Student: A methionine juts from a loop of our target, a DUF5680 domain-containing protein from Candidatus Amesbacteria, and a 64-residue helical minibinder is modelled against it.

The target sequence: MHDNFFGGEPYGGRIVVLNYGKVEWMMVYYGWVEEGVNPDIVYGILREALMQMPEEHPYRGPEEFKKGNLTYRNKWEGEVDRYLGEEVILQEEKTVYKANYLGGLVDKRRGV

The starting binder: NYSEALKEFFKILRSIKDEAGGRKEEADRLLRENEERMEKLMKKMSRKERIIAKVMVYILKKYQ

Backbone model:
Amino acid sequence: MHDNFFGGEPYGGRIVVLNYGKVEWMMVYYGWVEEGVNPDIVYGILREALMQMPEEHPYRGPEEFKKGNLTYRNKWEGEVDRYLGEEVILQEEKTVYKANYLGGLVDKRRGV
Amino acid sequence: NYSEALKEFFKILRSIKDEAGGRKEEADRLLRENEERMEKLMKKMSRKERIIAKVMVYILKKYQ
């Protein structure tokens, strides 16, 4: 079952990539939207940031993406095979969303 | 630095995203129409690059 939630506290989930029915790559995440903030606004800009499809970090959003008074920011370490990062969304200068993510290859050395 | 195959793959995906304009069924149709081209490109990619490509297709399908 997917654990992909909108809003509320807490939320988290995971994404997997399969090869011939076996999981070969995964990402897990955990984050929150600040209380009193409409999660639909947060997830709206999050979707748009992810859809930028940045070449430098294709499995999340770019280092920065702005829409109106909202700013998505993403900071990470590592590569597709093992990584961790943190993304935030600011409304003007106030953090209204934060999530941490990490992941990489699973079941490893068979080549994918 | 990405291979030329992965760079071209991203170009195809961005074109699909732009043409679909947020319409999920249109994005799915365009992905199917370009499936053969994308598979040929993936054969030229490294293991890591193929994972990146699969993730980008997933993101397009999920968030379009």
């Amino acid at each position: 079952m997917h654990d992909n939630f909108f809003g509320g506290e807490p939320y988290g989930g995971r994404i997997v990539v399969l090869n011939y029915g076996k999981v070969e790559w995964m990402m897990v995440y955990y984050g929150w939207v600040e209380e009193g903030v409409n999660p639909d606004i947060v997830y709206g800009i999050l979707r748009e940031a992810l859809m930028q499809m940045p070449e430098e970090h294709p499995y999340r959003g770019p280092e920065e993406f702005k829409k109106g008074n909202l700013t998505y920011r993403n900071k990470w370490e590592g590569e597709v095979d093992r990584y961790l990062g943190e993304e935030v969304i600011l409304q003007e200068e106030k953090t209204v969303y934060k999530a941490n993510y990490l992941g990489g290859l699973v079941d490893k050395r068979r080549g994918v | 630095n990405y291979s030329e195959a992965l760079k071209e793959f991203f170009k195809i995906l961005r074109s699909i995203k732009d043409e679909a304009g947020g319409r999920k069924e249109e994005a799915d149709r365009l992905l199917r129409e370009n499936e053969e081209r994308m598979e040929k490109l993936m054969k030229k990619m490294s293991r890591k690059e193929r994972i990146i490509a699969k993730v980008m297709v997933y993101i397009l399908k999920k968030y379009q």

Tutor: All structures here, and whether each substitution helps or hurts binding, come from computation that no measurement has checked.

Student: The first step puts leucine in place of Ile52, in the binder's third helix. What happens?

Tutor: It is predicted to be beneficial, and this design becomes the template, the best so far, on which we build. Both side chains rest against target Pro58 and Val80, but binder Val55 now reaches that proline too. Moving the side chain's branch outward may let the helix settle more snugly.

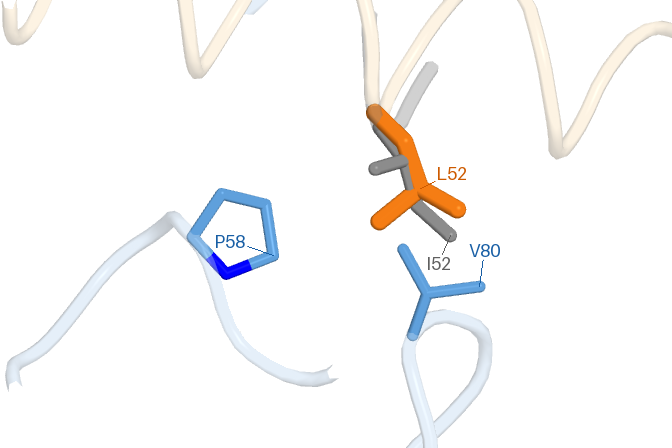
Leucine in place of Ile52 beside target Pro58 and Val80, with the old side chain gray, the new orange and the target's residues blue. The close-ups each come from a single predicted structure, whose polar contacts are dashed; some don't hold up in repeat predictions, and the text doesn't count them.

Student: What about glutamine in place of binder Arg47, methionine in place of Ile51 and phenylalanine in place of Tyr63?

Tutor: Together they are predicted to be deleterious, and no reliable bound structure emerges. The arginine's salt bridges to target Glu24 and Asp107 are at stake, as is the isoleucine's fit against target Trp25, but no single substitution can be blamed.

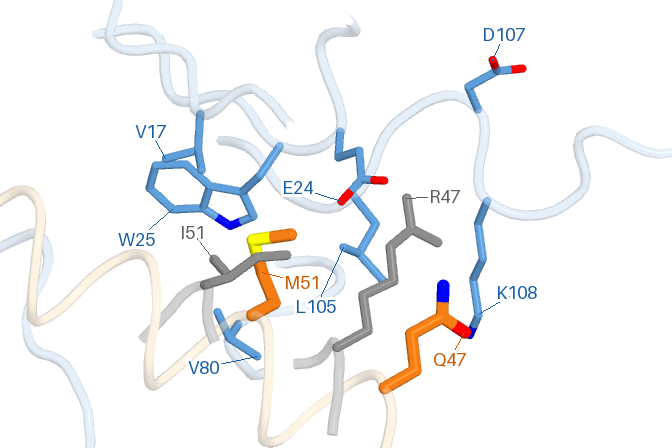
Methionine in place of Ile51 and glutamine in place of Arg47, near target Glu24, Trp25 and Asp107.

Student: And leucine in place of binder Phe10, arginine of Lys48, tyrosine of Lys54 and glutamate of Gln64?

Tutor: The prediction is strongly deleterious, with the binder's placement uncertain. In the template, Lys48 pairs with target Asp81 and Lys54 with target Glu24. Tyrosine cannot keep the second charge pair, which may contribute.

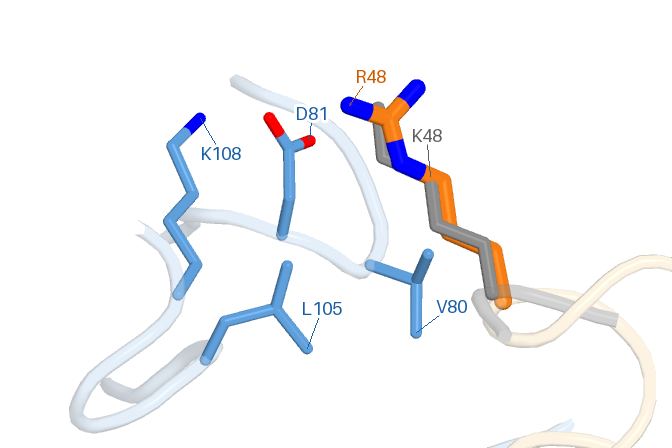
Arginine in place of Lys48, near target Val80 and Asp81.

Student: Suppose the binder takes methionine in place of Arg14, arginine of Lys17, lysine of Ile51 and valine of Leu60.

Tutor: That is predicted to be strongly deleterious, leaving no trustworthy complex. One possible cost is putting a charge where binder Ile51 covers the ring of target Trp25.

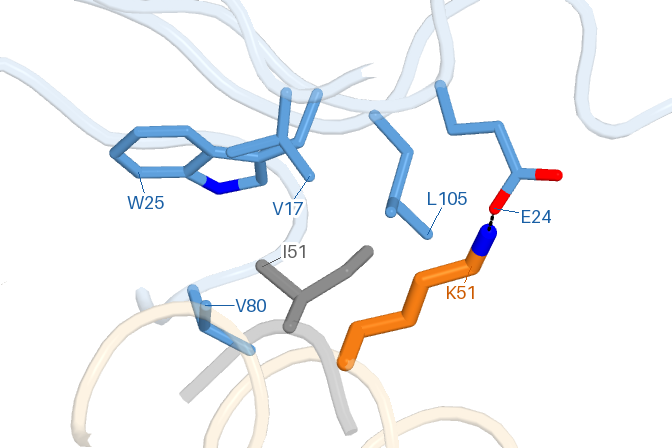
Lysine in place of Ile51, near target Val17, Glu24 and Trp25.

Student: How does leucine in place of Met56 fare, in the binder's third helix?

Tutor: It is predicted to be deleterious. Leucine still touches target Met53 and Pro58 but misses Glu55, and binder Val55 slips off the proline. A branched side chain may fit awkwardly here.

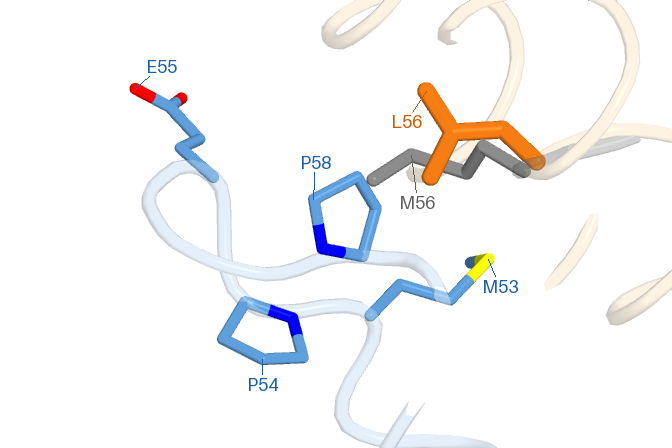
Leucine in place of Met56, beside target Met53, Glu55 and Pro58.

Student: Next is methionine in place of binder Lys48, tyrosine of Ile51, and arginine of both Tyr58 and Tyr63.

Tutor: A strongly deleterious effect is predicted, without a dependable docking. In the template, Tyr58 hydrogen-bonds to target Asp3, and Tyr63 lies against target Arg47, Leu50 and Met51. Losing both rings and the lysine's charge plausibly disturbs both ends of the interface.

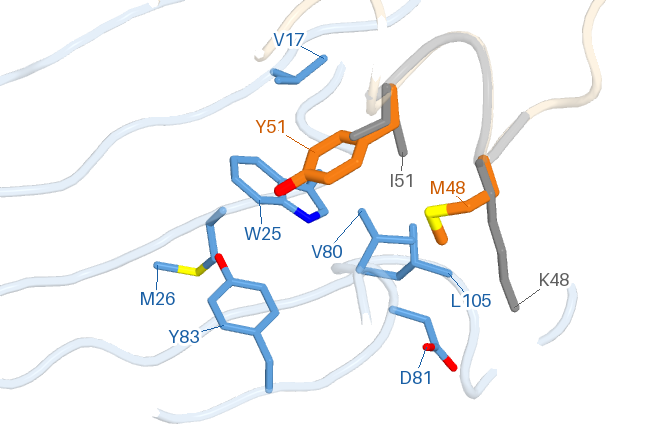
Tyrosine in place of Ile51 and methionine in place of Lys48, overlaid on the earlier design's pose near target Trp25, Val80 and Asp81.

Student: What of tryptophan in place of Tyr63 alone, in the binder's tail?

Tutor: This step is predicted to be deleterious. The larger ring keeps the same partners, target Arg47, Leu50 and Met51, so local contacts don't explain it. Farther away, binder Arg47 loses its salt bridge to target Asp107.

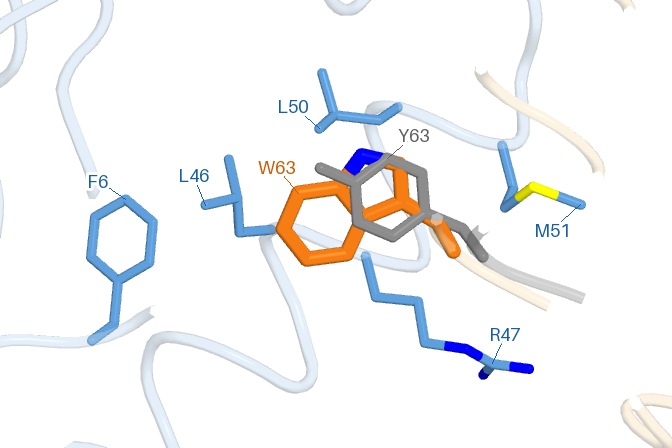
Tryptophan in place of Tyr63, beside target Arg47, Leu50 and Met51.

Student: Now the binder gets phenylalanine in place of both Lys48 and Ile59, tyrosine of Lys62 and glutamate of Tyr63.

Tutor: The set is predicted to be strongly deleterious, and its position on the target is unresolved. It removes the lysines that pair with target Asp81 and Asp3, and offers a carboxylate to the nonpolar target Leu50 and Met51. Any of these could hurt.

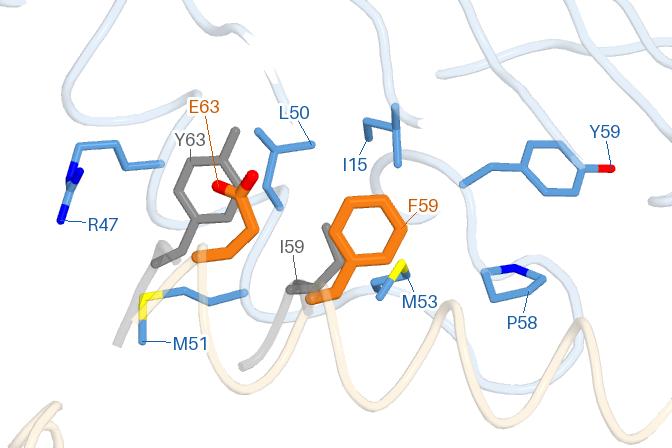
Phenylalanine in place of Ile59 and glutamate in place of Tyr63, near target Leu50, Met51 and Met53.

Student: And tyrosine in place of Leu60, methionine of Lys62 and tryptophan of Gln64, around the binder's C-terminus?

Tutor: These are predicted to be strongly deleterious, with no credible bound arrangement. Methionine cannot form the salt bridge to target Asp3, and two large rings might crowd target Met51.

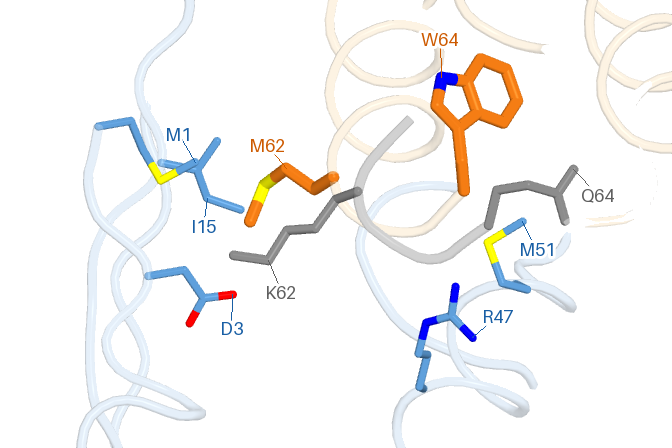
Methionine in place of Lys62 and tryptophan in place of Gln64, near target Asp3, Arg47 and Met51.

Student: In the binder's first helix, what does tyrosine in place of Arg14 do?

Tutor: It is predicted to be beneficial and joins Leu52 in the template. Arginine hydrogen-bonds to the backbone of target Gln52 and Met53 and pairs with Glu55. Tyrosine keeps the Met53 bond and lays its ring against Met53 and Glu55. That packing seems to outweigh a salt bridge, which is often worth little on a wet surface.

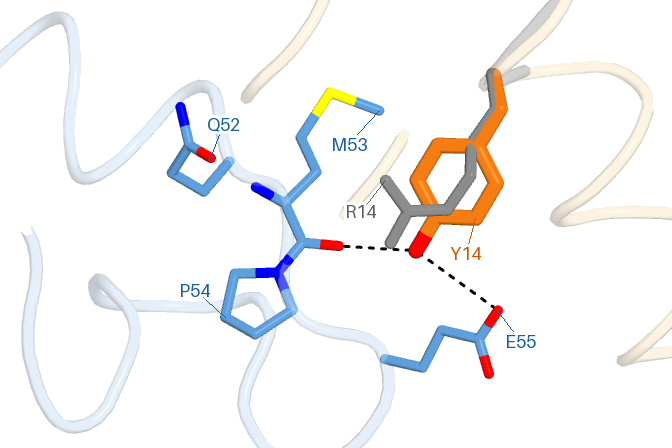
Tyrosine in place of Arg14, beside target Gln52, Met53 and Glu55.

Student: One turn along, what about isoleucine in place of Lys17?

Tutor: On this template, it is predicted to be strongly deleterious. Isoleucine touches target Met51 and Met53 but lacks lysine's hydrogen bond to the Met51 backbone. Binder Tyr14 also loses its packing against target Met53, and binder Val55 against target Pro58, so the cost may lie in a wider shift.

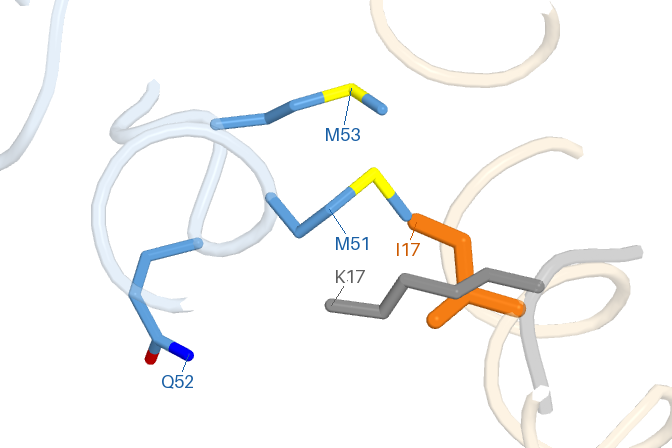
Isoleucine in place of Lys17, beside target Met51, Gln52 and Met53.

Student: And arginine in place of Lys62, at the end of the binder's third helix?

Tutor: The prediction is neutral, so lysine stays. Either positive side chain makes the salt bridge to target Asp3.

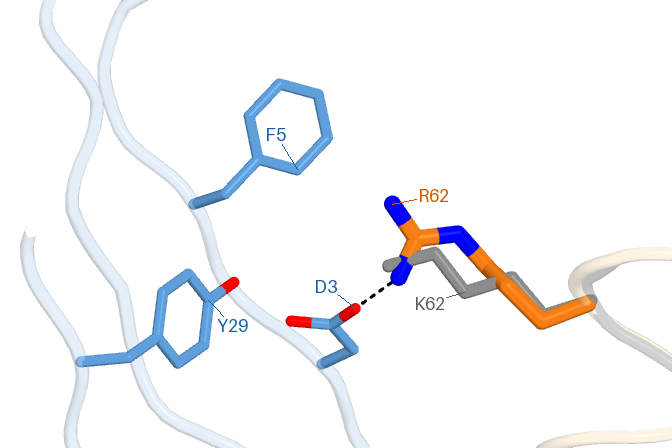
Arginine in place of Lys62, near target Asp3, Phe5 and Tyr29.

Student: Consider phenylalanine in place of binder Tyr2, arginine of Lys48, glutamate of Tyr58 and lysine of Leu60.

Tutor: This combination is predicted to be strongly deleterious and cannot be placed with confidence. Glutamate could repel target Asp3, the hydrogen-bond partner of binder Tyr58, while lysine brings charge to where binder Leu60 meets target Met53.

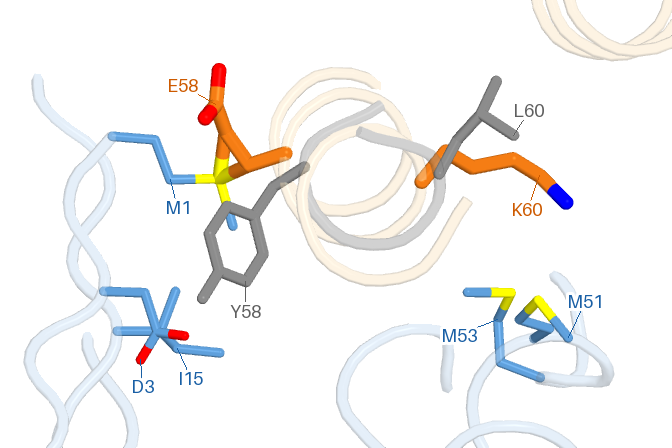
Glutamate in place of Tyr58 and lysine in place of Leu60, near target Asp3, Ile15 and Met53.

Student: Then asparagine in place of binder Tyr2, glutamine of Arg47 and alanine of Met56?

Tutor: The step is predicted to be beneficial, and all three enter the template. Asparagine gives up tyrosine's hold on target Glu55, glutamine turns the salt bridge with target Glu24 into a hydrogen bond, and alanine keeps only target Pro58. Meanwhile binder Phe10, Leu13 and Ile51 newly reach target Pro58, Met53 and Val17, respectively. Smaller side chains may let the helices draw closer, though the credit cannot be divided.

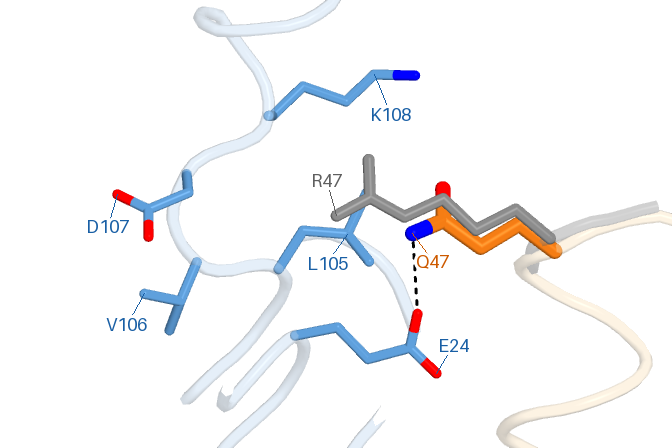
Glutamine in place of Arg47, near target Glu24 and Asp107.

Student: What does isoleucine in place of binder Lys17 do on this template?

Tutor: Here it is predicted to be neutral, and it is not kept. The hydrogen bond to target Met51 goes again, but binder Tyr14 and Val55 now hold their contacts. A substitution's cost apparently depends on its surroundings.

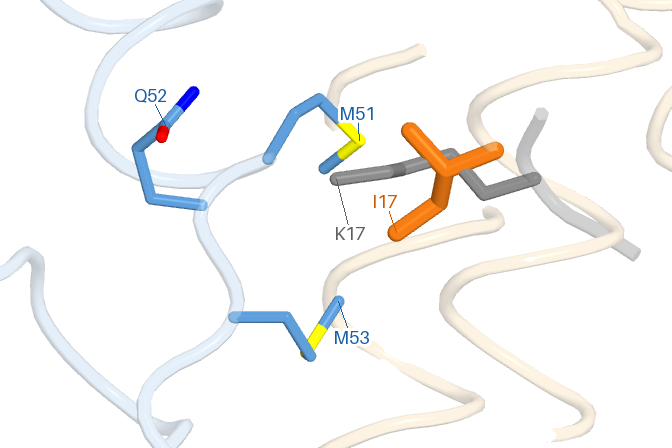
Isoleucine in place of Lys17, with target Met51, Gln52 and Met53.

Student: How about aspartate in place of binder Phe10, glutamine of Tyr14, alanine of Val55 and proline of Tyr63?

Tutor: They are predicted to be strongly deleterious, yielding no convincing complex. Three aromatic rings leave the interface, and alanine probably underfills valine's space among target Trp25, Pro58 and Tyr59.

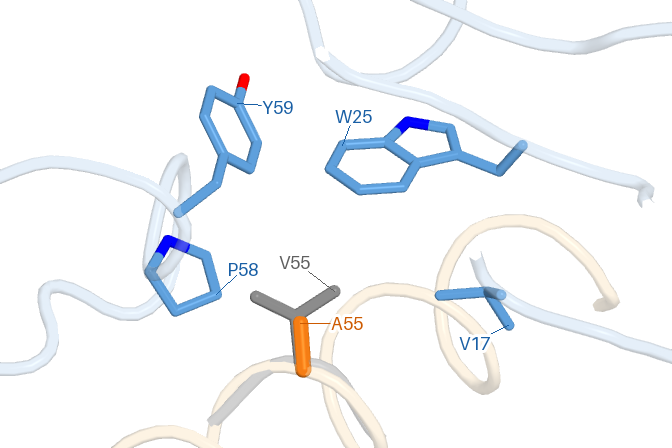
Alanine in place of Val55, overlaid on the earlier design's pose near target Trp25, Pro58 and Tyr59.

Student: And lysine in place of Arg23, in a binder loop?

Tutor: That is predicted to be neutral, leaving the template unchanged. The charge is conserved, and neither residue makes lasting contact with the target.

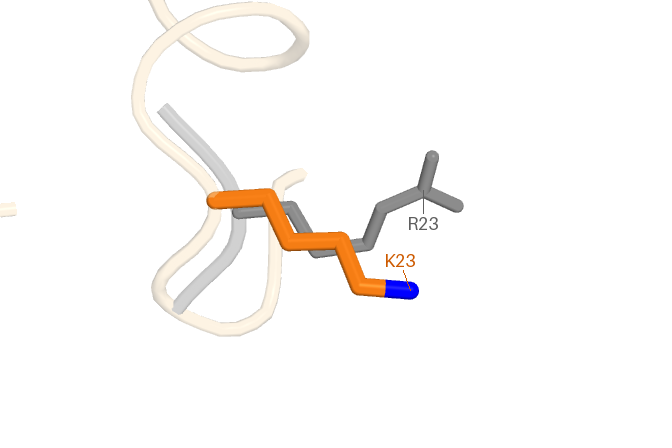
Lysine in place of Arg23, with no target residue near enough to draw.

Student: What follows from methionine in place of binder Leu13, isoleucine of Lys17, lysine of Asp18 and valine of Ala27?

Tutor: The group is predicted to be beneficial and becomes the template. Ile17 lies against target Met51 and Met53, Met13 only grazes the latter, and Lys18 and Val27 have no steady target partner. Elsewhere, binder Asn2 gains a hydrogen bond to target Glu55, while binder Ala56 and Ile59 reach target Met53 and Tyr59. Since isoleucine alone is predicted to be neutral, the benefit probably needs at least one companion, but the contacts don't say which.

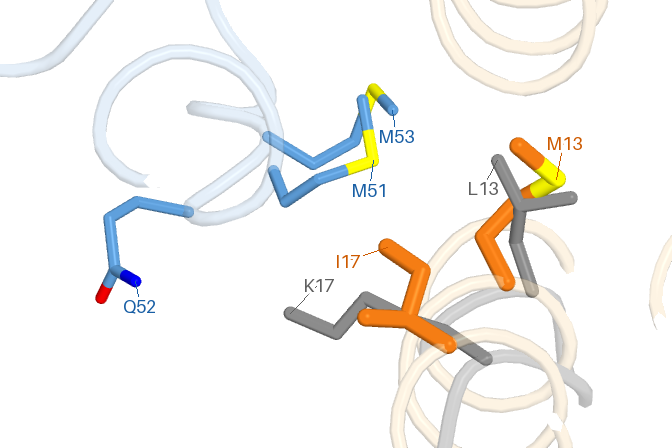
Isoleucine in place of Lys17 and methionine in place of Leu13, beside target Met51 and Met53.

Student: And histidine in place of Asn2, near the binder's N-terminus?

Tutor: A neutral result is predicted, so asparagine remains. Histidine keeps the hydrogen bond to target Glu55 and adds contact with Glu55 and Glu56, to no evident advantage.

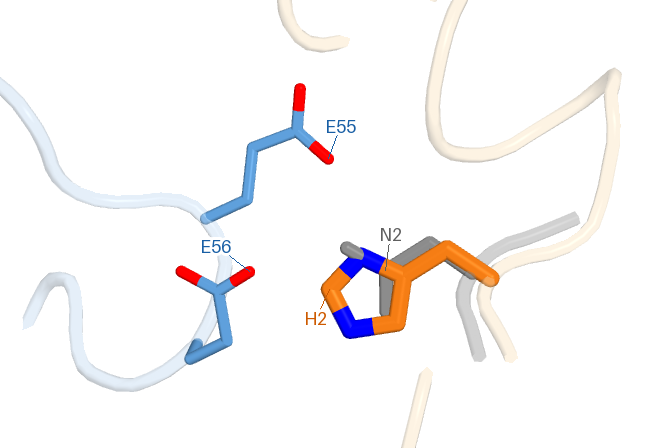
Histidine in place of Asn2, beside target Glu55 and Glu56.

Student: Which design comes out best overall?

Tutor: The one carrying Asn2, Met13, Tyr14, Ile17, Lys18, Val27, Gln47, Leu52 and Ala56. It is predicted to bind far better than the starting design, with a confidently modelled interface.

Its sequence: NNSEALKEFFKIMYSIIKEAGGRKEEVDRLLRENEERMEKLMKKMSQKERILAKVAVYILKKYQ

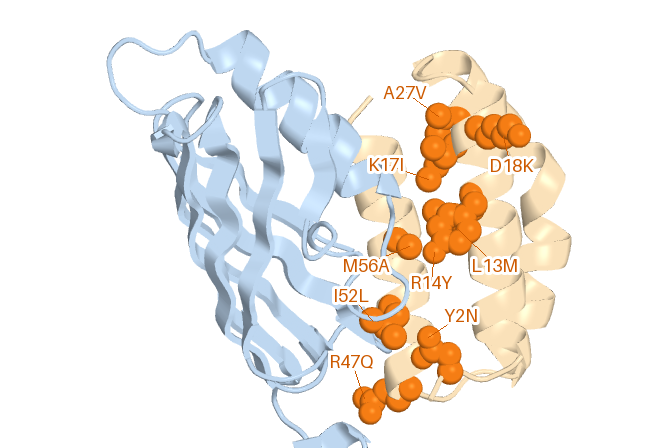
The whole final complex, with the target pale blue, the binder pale orange and side chains that differ from the start as orange spheres.

Student: So what does this target want from a binder?

Tutor: The predictions favor close nonpolar packing around target Met53 and Pro58. The binder's first helix supplies aromatic Phe10 and Tyr14, the latter also bonding to the target backbone, with Ile17 acceptable in a suitable setting. Its third helix supplies aliphatic Ile51, Leu52, Val55 and Ile59 across target Trp25, Pro58, Tyr59 and Val80, alongside a small Ala56. Leu52 and Tyr14 have the clearest support, since each helps as a lone substitution.

Around that core, the predictions favor keeping binder Tyr58 and a positive residue at 62 for target Asp3, a hydrogen-bond donor at 47 for target Glu24, the lysines at 48 and 54, and Tyr63 against the target helix. They disfavor leucine at binder position 56 and tryptophan at 63. On the less direct evidence of grouped substitutions, they also argue against stripping away the aromatic rings or putting charges into the nonpolar contacts.